Side-chain changes in a minibinder against a Paenibacillus HIT family protein

The target is a HIT family protein from Paenibacillus, and the sequence used here may be just one domain of it. Its binding site spans several strands that display arginines among hydrophobic side chains, along with neighboring loops and parts of helices.

Target sequence: MNNLNQDFTTLEYLARGTERQRSAYETLSKLKIMDVLHGYDPILVGTIPIHIDLPDSDLDIICEVHDFNGFKQWMVSEFGDLQDFRCVTRTVDGIRRIVANFRFQGWPIEIFGQPVPTKEQNGYRHMLIEHRILTILGDEGLSAIRELKSRGLKTEPAFAKLLKLEGDAYARLLEMVHWKEAEWIDFTEAWMGPKRAFPN

Starting minibinder, 83 residues: MLSYEQLIQAIRRAGLSPGRARKVEAKVERFRQMPPEDRKQPLWNGLSSADKLEDDIEDILENPRLSPADRAALEAALERIRE

Backbone model:
């Protein structure tokens, strides 16, 4: 159940967004990034899509990749001449991952691949959860998250601190992917009521 | 200081673009300030802060024009991150 109408699987929403979101749209469109990554089910994730970016934020694109050598050759072929290009494969806990990094039109860009459908990757799931939280909390919540991030917190730790979650921020937020309407109603009542308080 | 300051200076002299240099320096500072138990904890993409910093340093070490002192600082940092 998703009460959000935003389609994050295409880039068109960026064209109607903030100045930085429109810049990202123009940059990614000039790269033809969604066409280049066709066949890898690309999704732009991270902070830009949900307006919690900092001035130095990356454009992060997740992909489903099973043929790592072919993907690496394709990245080199398409982006290898771009500034600061590098592409690295790394296996962690038996799962192979590939990361391409480069810069284009002032944007640092990261393309991340693993052998998992992109809508099942934590990058997408976290973004949807964070978007829903921000939609519920409104402008005050957005400002609070951006303030925490400006102090040096990464995104998920910032959300965990805002929501007073203990433990591993990434795991605790990811539990919310399984929330049903009742849990979201309880969350909304707790955070939109007269006694709402963000951490000091 | 085989240490934070030697590492930062080696990165600044490594011939990276200004934008990339700033990104790598910020990763070093964030890594240094985070609790040790978090440094190898997987992030949203399954790679840790240590993994990402290792990748950057390994890439910088491919530069044949690094001074011997800068190479040593980068190699020492890489060894410490891997521990």
């Amino acid at each position: 159940m998703n009460n959000l109408n935003q389609d994050f699987t295409t880039l068109e929403y960026l064209a109607r967004g903030t100045e930085r979101q429109r810049s990202a749209y123009e940059t990614l469109s000039k790269l033809k990034i969604m066409d280049v990554l066709h066949g890898y089910d690309p999704i732009l994730v991270g902070t830009i899509p949900i307006h919690i970016d900092l001035p130095d934020s990356d454009l992060d694109i997740i992909c489903e990749v099973h043929d790592f050598n072919g993907f690496k050759q394709w990245m080199v072929s398409e982006f290898g001449d771009l500034q600061d290009f590098r592409c690295v494969t790394r296996t962690v806990d038996g799962i192979r991952r590939i990361v391409a990094n480069f810069r284009f039109q002032g944007w640092p860009i990261e393309i991340f691949g693993q052998p998992v459908p992109t809508k099942e990757q934590n990058g997408y799931r976290h973004m949807l959860i964070e978007h829903r939280i921000l939609t519920i909390l409104g402008d005050e919540g957005l400002s609070a998250i951006r303030e925490l991030k400006s102090r040096g917190l990464k995104t998920e730790p910032a959300f965990a601190k805002l929501l007073k979650l203990e433990g591993d921020a990434y795991a605790r937020l990811l539990e919310m992917v399984h929330w049903k309407e009742a849990e979201w109603i309880d969350f909304t009542e707790a955070w939109m009521g007269p006694k709402r308080a963000f951490p000091n | 200081m085989l240490s934070y300051e030697q590492l930062i200076q080696a990165i600044r002299r490594a011939g990276l673009s200004p934008g990339r240099a700033r990104k790598v320096e910020a990763k070093v500072e964030r890594f240094r300030q985070m609790p040790p138990e978090d440094r190898k904890q997987p992030l949203w993409n399954g790679l840790s802060s240590a993994d990402k910093l290792e990748d950057d340093i390994e890439d910088i070490l491919e530069n044949p024009r690094l001074s011997p002192a800068d190479r040593a600082a980068l190699e020492a940092a890489l060894e410490r991150i891997r521990e």

In the starting design, binder helix 2 lies against target D58, D84, R86 and P108. The following loop brings binder L43, W44, N45 and L47 to a surface that includes target I62, R97, F112 and Y170, and helix 3 turns acidic side chains toward target R86 and R90.

All structures and binding effects here are model predictions, so experiments might show something different. Each variant makes one change to the binder and is compared with the parent, meaning the best design so far.

The first change, L47Y, is predicted to be harmless, with about the same outcome as the parent. Leucine at this loop position rests against target R90 and R97. The larger tyrosine also reaches target V92, V99 and F112, and binder E58 gains a salt bridge to target R90. Covering more surface brings no evident advantage here, and the parent keeps L47.

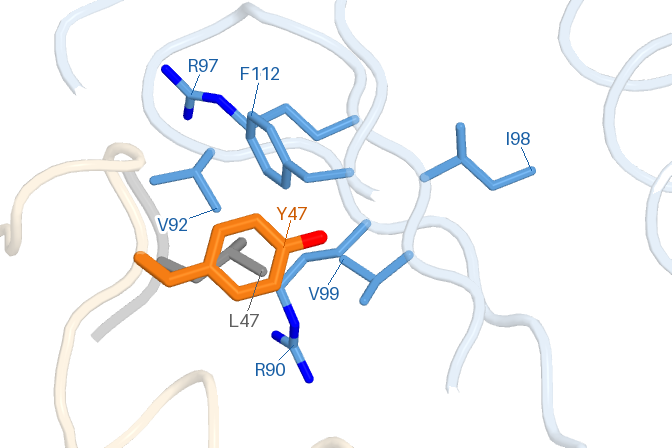
L47Y is shown near target R90, V92, R97, V99 and F112, with the old side chain in gray, the new one in orange and target residues in blue. In every panel, a dashed line is a polar contact in that particular model; a bond that most other predictions lack is treated as absent in the text.

G19D, in helix 2, is predicted to be helpful. Glycine only grazes target R103, whereas aspartate lies against it, forms a salt bridge with it and hydrogen bonds to target Q83. Binder E58 also pairs with target R90, but that happened with L47Y to no benefit. The likelier source of the gain is therefore the new carboxylate beside a positive charge that was hardly used. This variant becomes the parent.

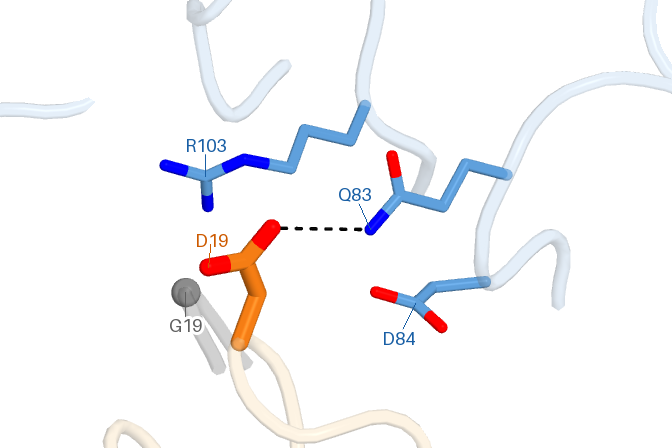
G19D is shown with target Q83, D84 and R103.

In the loop, L43R is predicted to be harmless, though it offers no gain. Arginine preserves the leucine's contact with target Y170 and extends to target K154, while binder D51 picks up a backbone hydrogen bond with target R90. Reaching the lysine also brings positive charges together, which may cancel the value of the added contact. L43 stays.

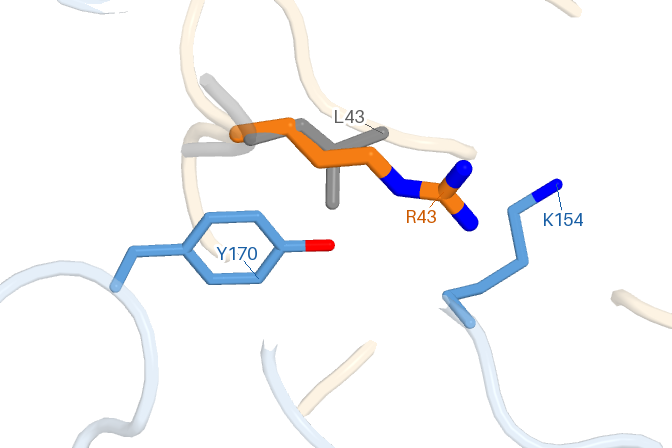
L43R is shown with target K154 and Y170.

R30W, in helix 2, is predicted to be neutral. The arginine touches target K154 despite their like charges, and tryptophan maintains the contact without the charge. Relieving a repulsion sounds useful, but this one may be weak, since flexible charged tips can move apart and be screened by water. The parent is unchanged.

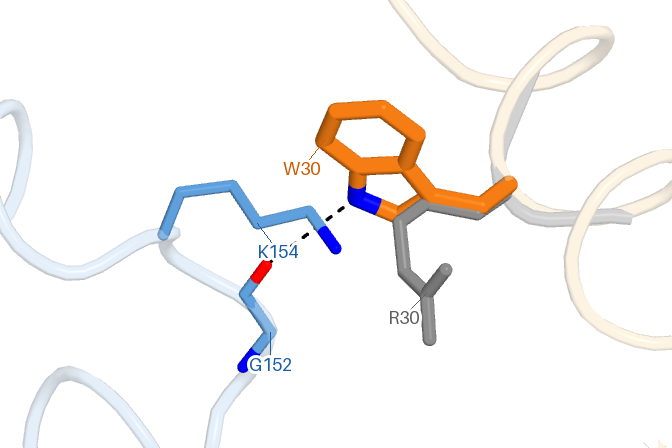
R30W is shown with target G152 and K154.

In helix 3, D51N is predicted to be harmful. Aspartate lies against target R90 and forms a salt bridge with it. Asparagine, similar in shape but uncharged, retains the contact and loses the bridge. New contacts from binder L47 to target V92 and from binder E54 to target R90 do not compensate. This suggests that the charge itself matters, and D51 is retained.

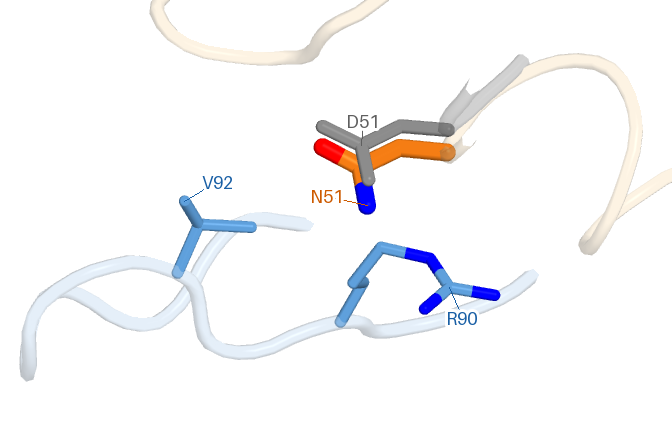
D51N is shown with target R90 and V92.

The change K23P is predicted to be severely harmful. From helix 2, the lysine forms a salt bridge with target D58, hydrogen bonds to the backbone of target D56 and leans on target P108. With proline, the binder cannot be placed on the target with confidence. Proline lacks the lysine's charged tip and also tends to break helices, so either effect, or both, could be responsible. K23 stays.

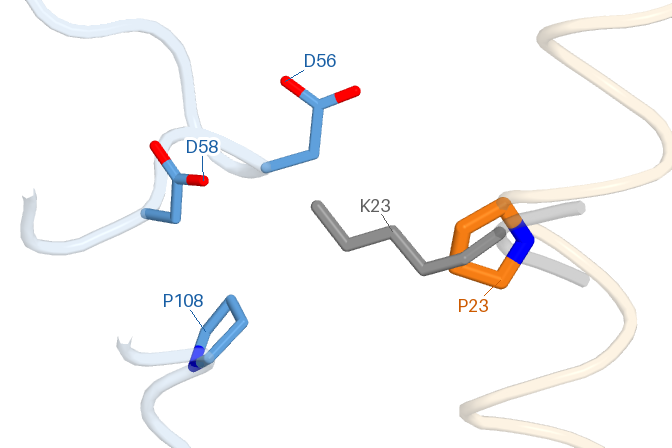
K23P is shown with target D56, D58 and P108.

Back in the loop, N45Q is predicted to be helpful. Both amides touch target F112, and both residues make a backbone hydrogen bond with target R97. Glutamine is longer by one methylene, which apparently lets it reach further partners: it hydrogen bonds to target Q121 and to the backbone of target N122 and G123. An amide suits such a spot because it can both donate and accept hydrogen bonds. Nearby, binder E54 settles against target R90 as binder L47 loses touch with that arginine. The new parent carries G19D/N45Q.

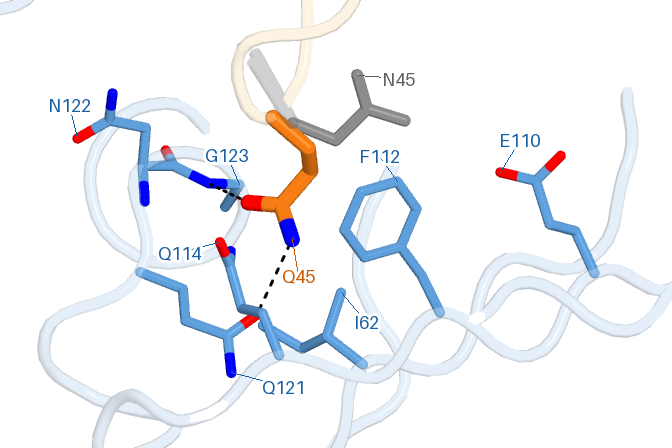
N45Q is shown with target I62, E110, F112, Q114, Q121, N122 and G123.

At the next loop position, G46A is predicted to be very harmful. Glycine makes only glancing contact with target V92 and R97, yet adding a methyl group leaves no reliable bound arrangement. The contacts do not explain so large an effect. Perhaps the loop needs backbone angles that glycine adopts easily, or there is no room for a side chain. G46 is kept.

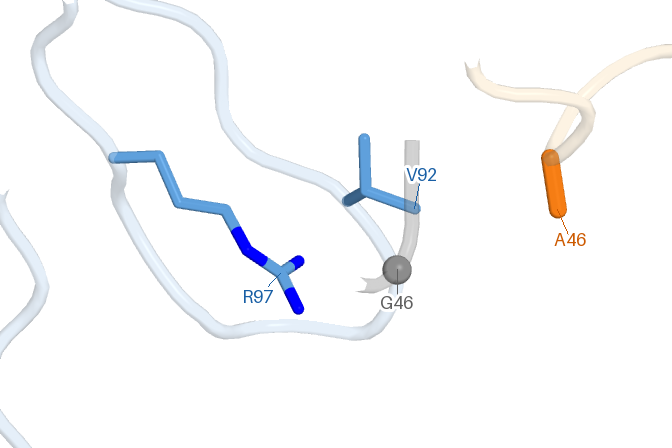
G46A is laid onto the parent's pose, beside target V92 and R97.

Q41N, also in the loop, is predicted to be strongly harmful. The parent's glutamine hydrogen bonds to target D168, while the asparagine variant has no dependable placement on the target. A shorter amide may fail to reach the aspartate, although that bond alone hardly accounts for the size of the loss. Q41 remains.

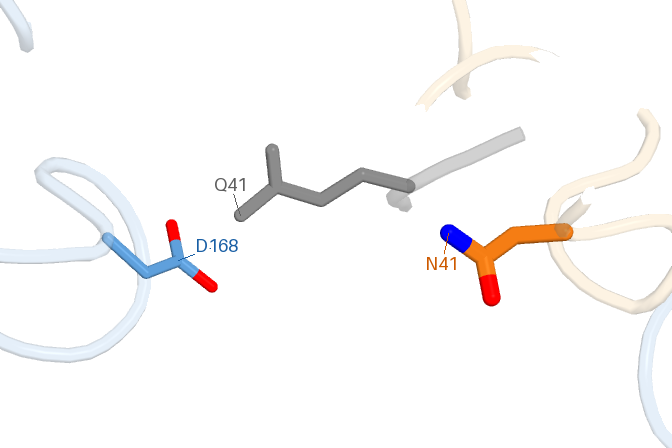
Q41N is laid onto the parent's pose, beside target D168.

Lengthening a helix 3 acid with D51E is predicted to be harmful. In the current parent, D51 rests on target R90, though it no longer forms a direct salt bridge. Glutamate keeps that contact and adds target V92, but the hydrogen bond from binder Q41 to target D168 disappears. Taken with D51N, this suggests that the position needs both negative charge and a short side chain. Aspartate stays.

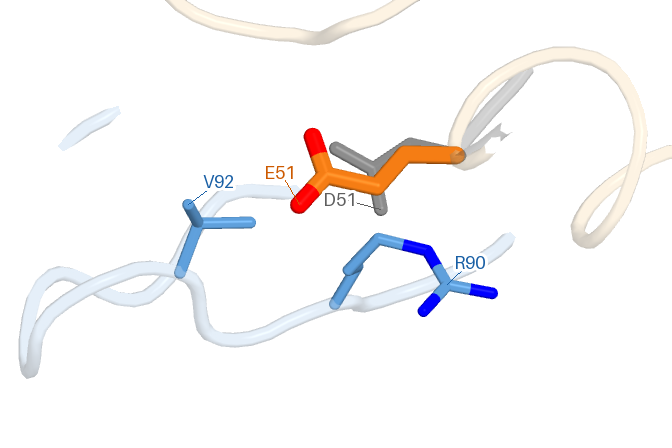
D51E is shown with target R90 and V92.

Farther along helix 3, D59E is predicted to be harmful. Aspartate touches target R86, and glutamate adds a salt bridge to that contact. Meanwhile, binder E58 loses its bridge to target R90. The acids on this helix may be coupled, so that improving one pairing pulls a neighbor out of place. The parent keeps D59.

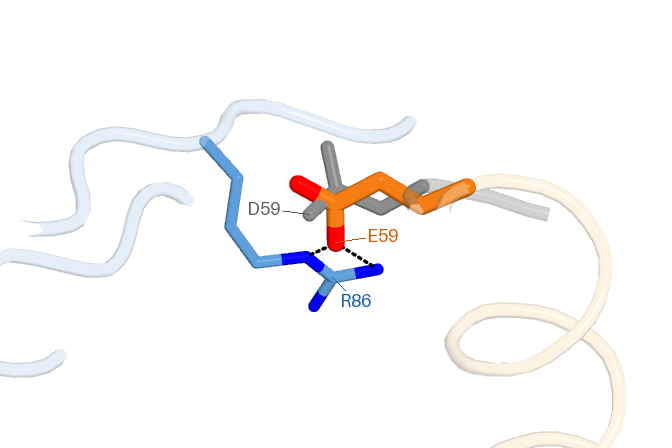
D59E is shown with target R86.

R20P, in helix 2, is predicted to be highly harmful. Arginine lies against target D84 and R86, with its charge close to that of R86. Proline would remove this repulsion, but the variant yields no trustworthy complex. As with K23P, a disturbed helix is a plausible cause, along with the loss of a long side chain's packing. R20 is retained.

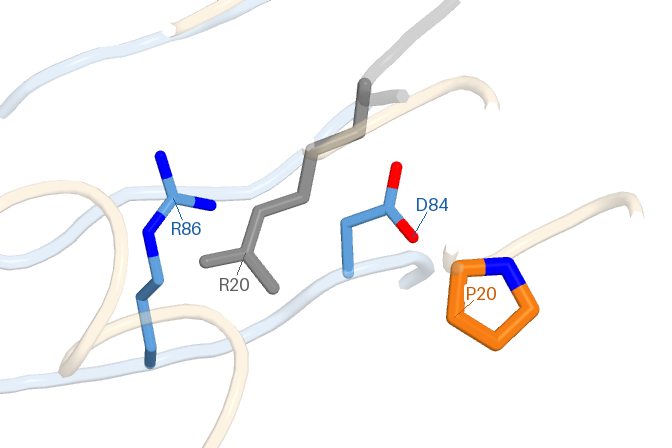
R20P is laid onto the parent's pose, beside target D84 and R86.

The loop change Q41Y is predicted to be harmful. Tyrosine still hydrogen bonds to target D168 and now presses against it too, and binder R30 gains contact with target K154. Nothing in these contacts explains the decline. Since both a shorter and a bulkier residue fare worse, glutamine's combination of reach and flexibility may be what fits, and it stays.

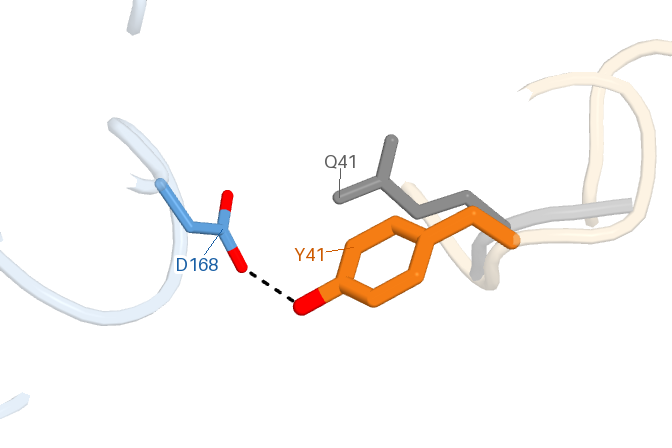
Q41Y is shown with target D168.

Removing a loop side chain with L43G is predicted to be harmless. Leucine sits against target Y170, which glycine scarcely reaches, yet the outcome is about the same. Arginine was tolerated here as well, so this contact probably contributes little. With nothing gained, the change is not carried forward.

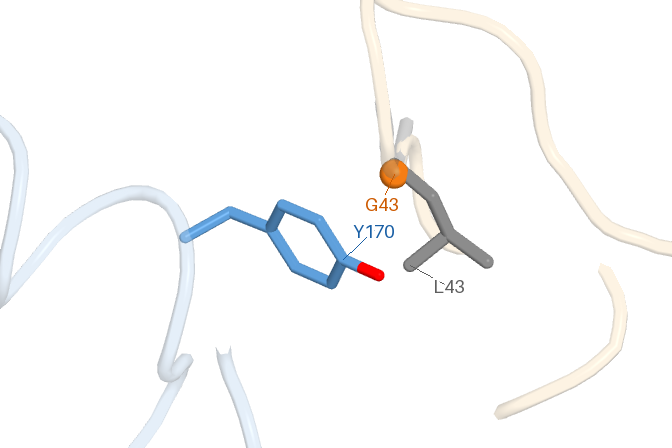
L43G is shown with target Y170.

D56N, in the binder's helix 3, is predicted to be neutral. The aspartate's salt bridge to target R86 is lost, and asparagine only brushes that residue. Elsewhere, binder R30 gains a hydrogen bond to the backbone of target G152 and a contact with target K154. Either the bridge is dispensable or these additions offset its loss. The parent stays as it is.

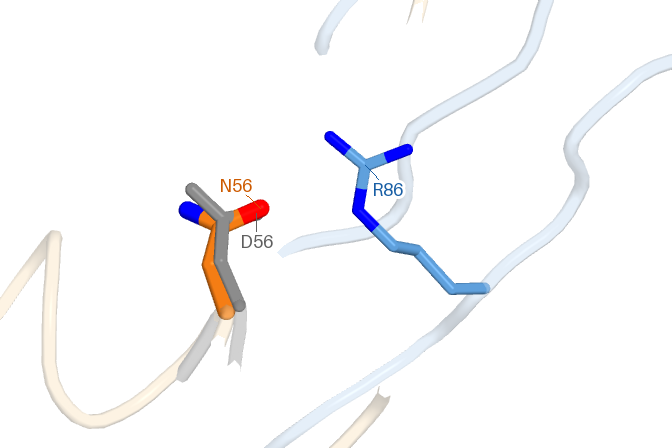
Binder D56N is shown with target R86.

One residue earlier, D55W is predicted to be harmful. Aspartate contacts target V88 and R90 and forms a salt bridge with R90. Tryptophan spreads over target R90, R97 and V99 but cannot supply the charge. Its neighbors shift too: binder D51 and E54 stop packing against target R90, D51 meets target V92, binder E58 moves against R90, and binder W44 loses target V45. Lost charge and added bulk may both contribute, and D55 is kept.

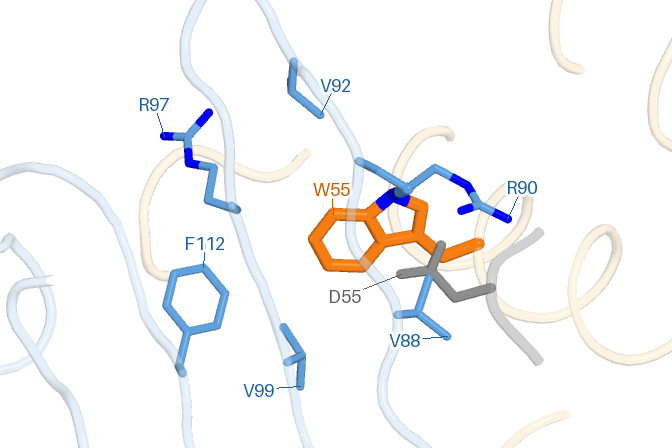
D55W is shown with target V88, R90, V92, R97, V99 and F112.

Trimming a helix 3 side chain with E54A is predicted to be harmful. Glutamate lies along target R90 and forms a salt bridge with it, while alanine hardly reaches it. Alanine is generally comfortable in helices, so the lost interaction is a likelier cause than damage to the fold. E54 remains.

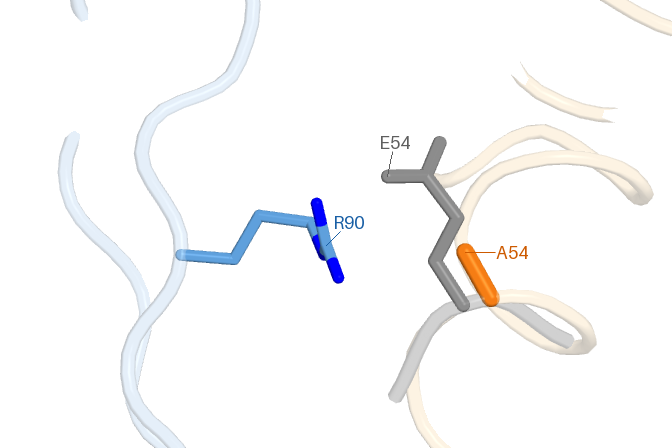
E54A is shown with target R90.

D55Y is predicted to be harmful. Tyrosine gives up the aspartate's contacts with target V88 and R90, including the salt bridge, and rests on target V99. Binder D51 shifts from target R90 to V92, and binder Q41 loses its hydrogen bond to target D168. Both aromatic replacements thus point to a preference for a small acid at this helix 3 position, and D55 stays.

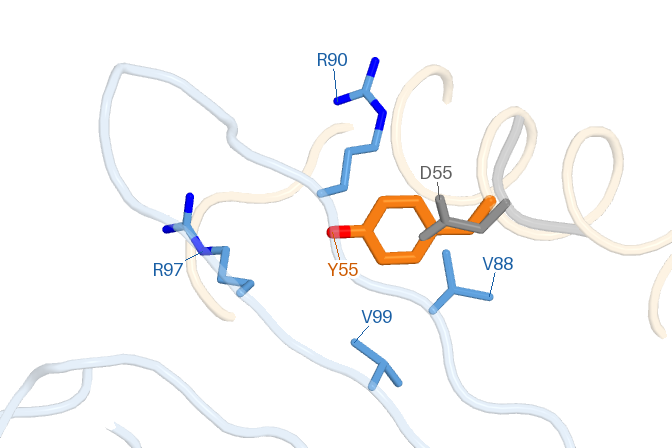
D55Y is shown with target V88, R90, R97 and V99.

The best design overall is G19D/N45Q. It is predicted to be far better than the starting design, and its interface is modelled with confidence.

Final sequence: MLSYEQLIQAIRRAGLSPDRARKVEAKVERFRQMPPEDRKQPLWQGLSSADKLEDDIEDILENPRLSPADRAALEAALERIRE

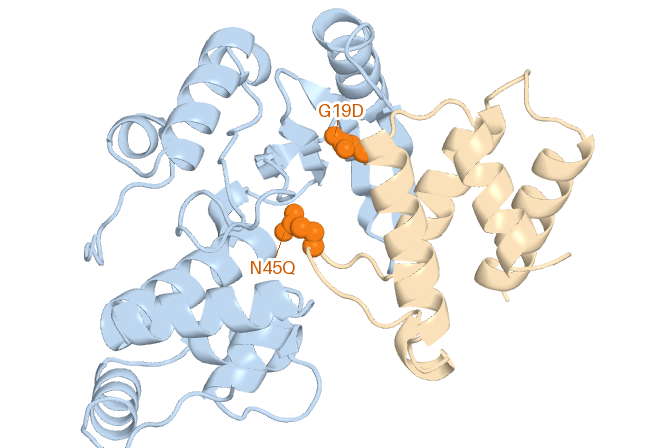
The final complex is shown with the target in pale blue, the binder in pale orange and the G19D/N45Q side chains as orange spheres.

Against this target, the predictions favor acids of the right length facing its arginines. Binder D19 pairs with target R103, and binder D51, E54 and D55 gather around target R90, joined by E58, which was not itself varied. Beside target R86, binder position 59 does better with aspartate than glutamate, while position 56 tolerates a neutral amide. Helix 2 is best left with R20 and with K23, which pairs with target D58, although only proline was tried in their place.

In the binder's loop, the predictions favor glutamine at 45 to reach target Q121 through G123, glutamine at 41 to reach target D168, and glycine at 46. Binder W44 supplies hydrophobic contact with target I62 and F112, but its importance is untested. Binder positions 30, 43 and 47 accept the replacements tried without benefit. The changes to avoid are proline in helix 2, a side chain at 46, a shorter or bulkier residue at 41, longer acids at 51 or 59, and uncharged replacements at 51, 54 or 55, even when they touch new parts of the target.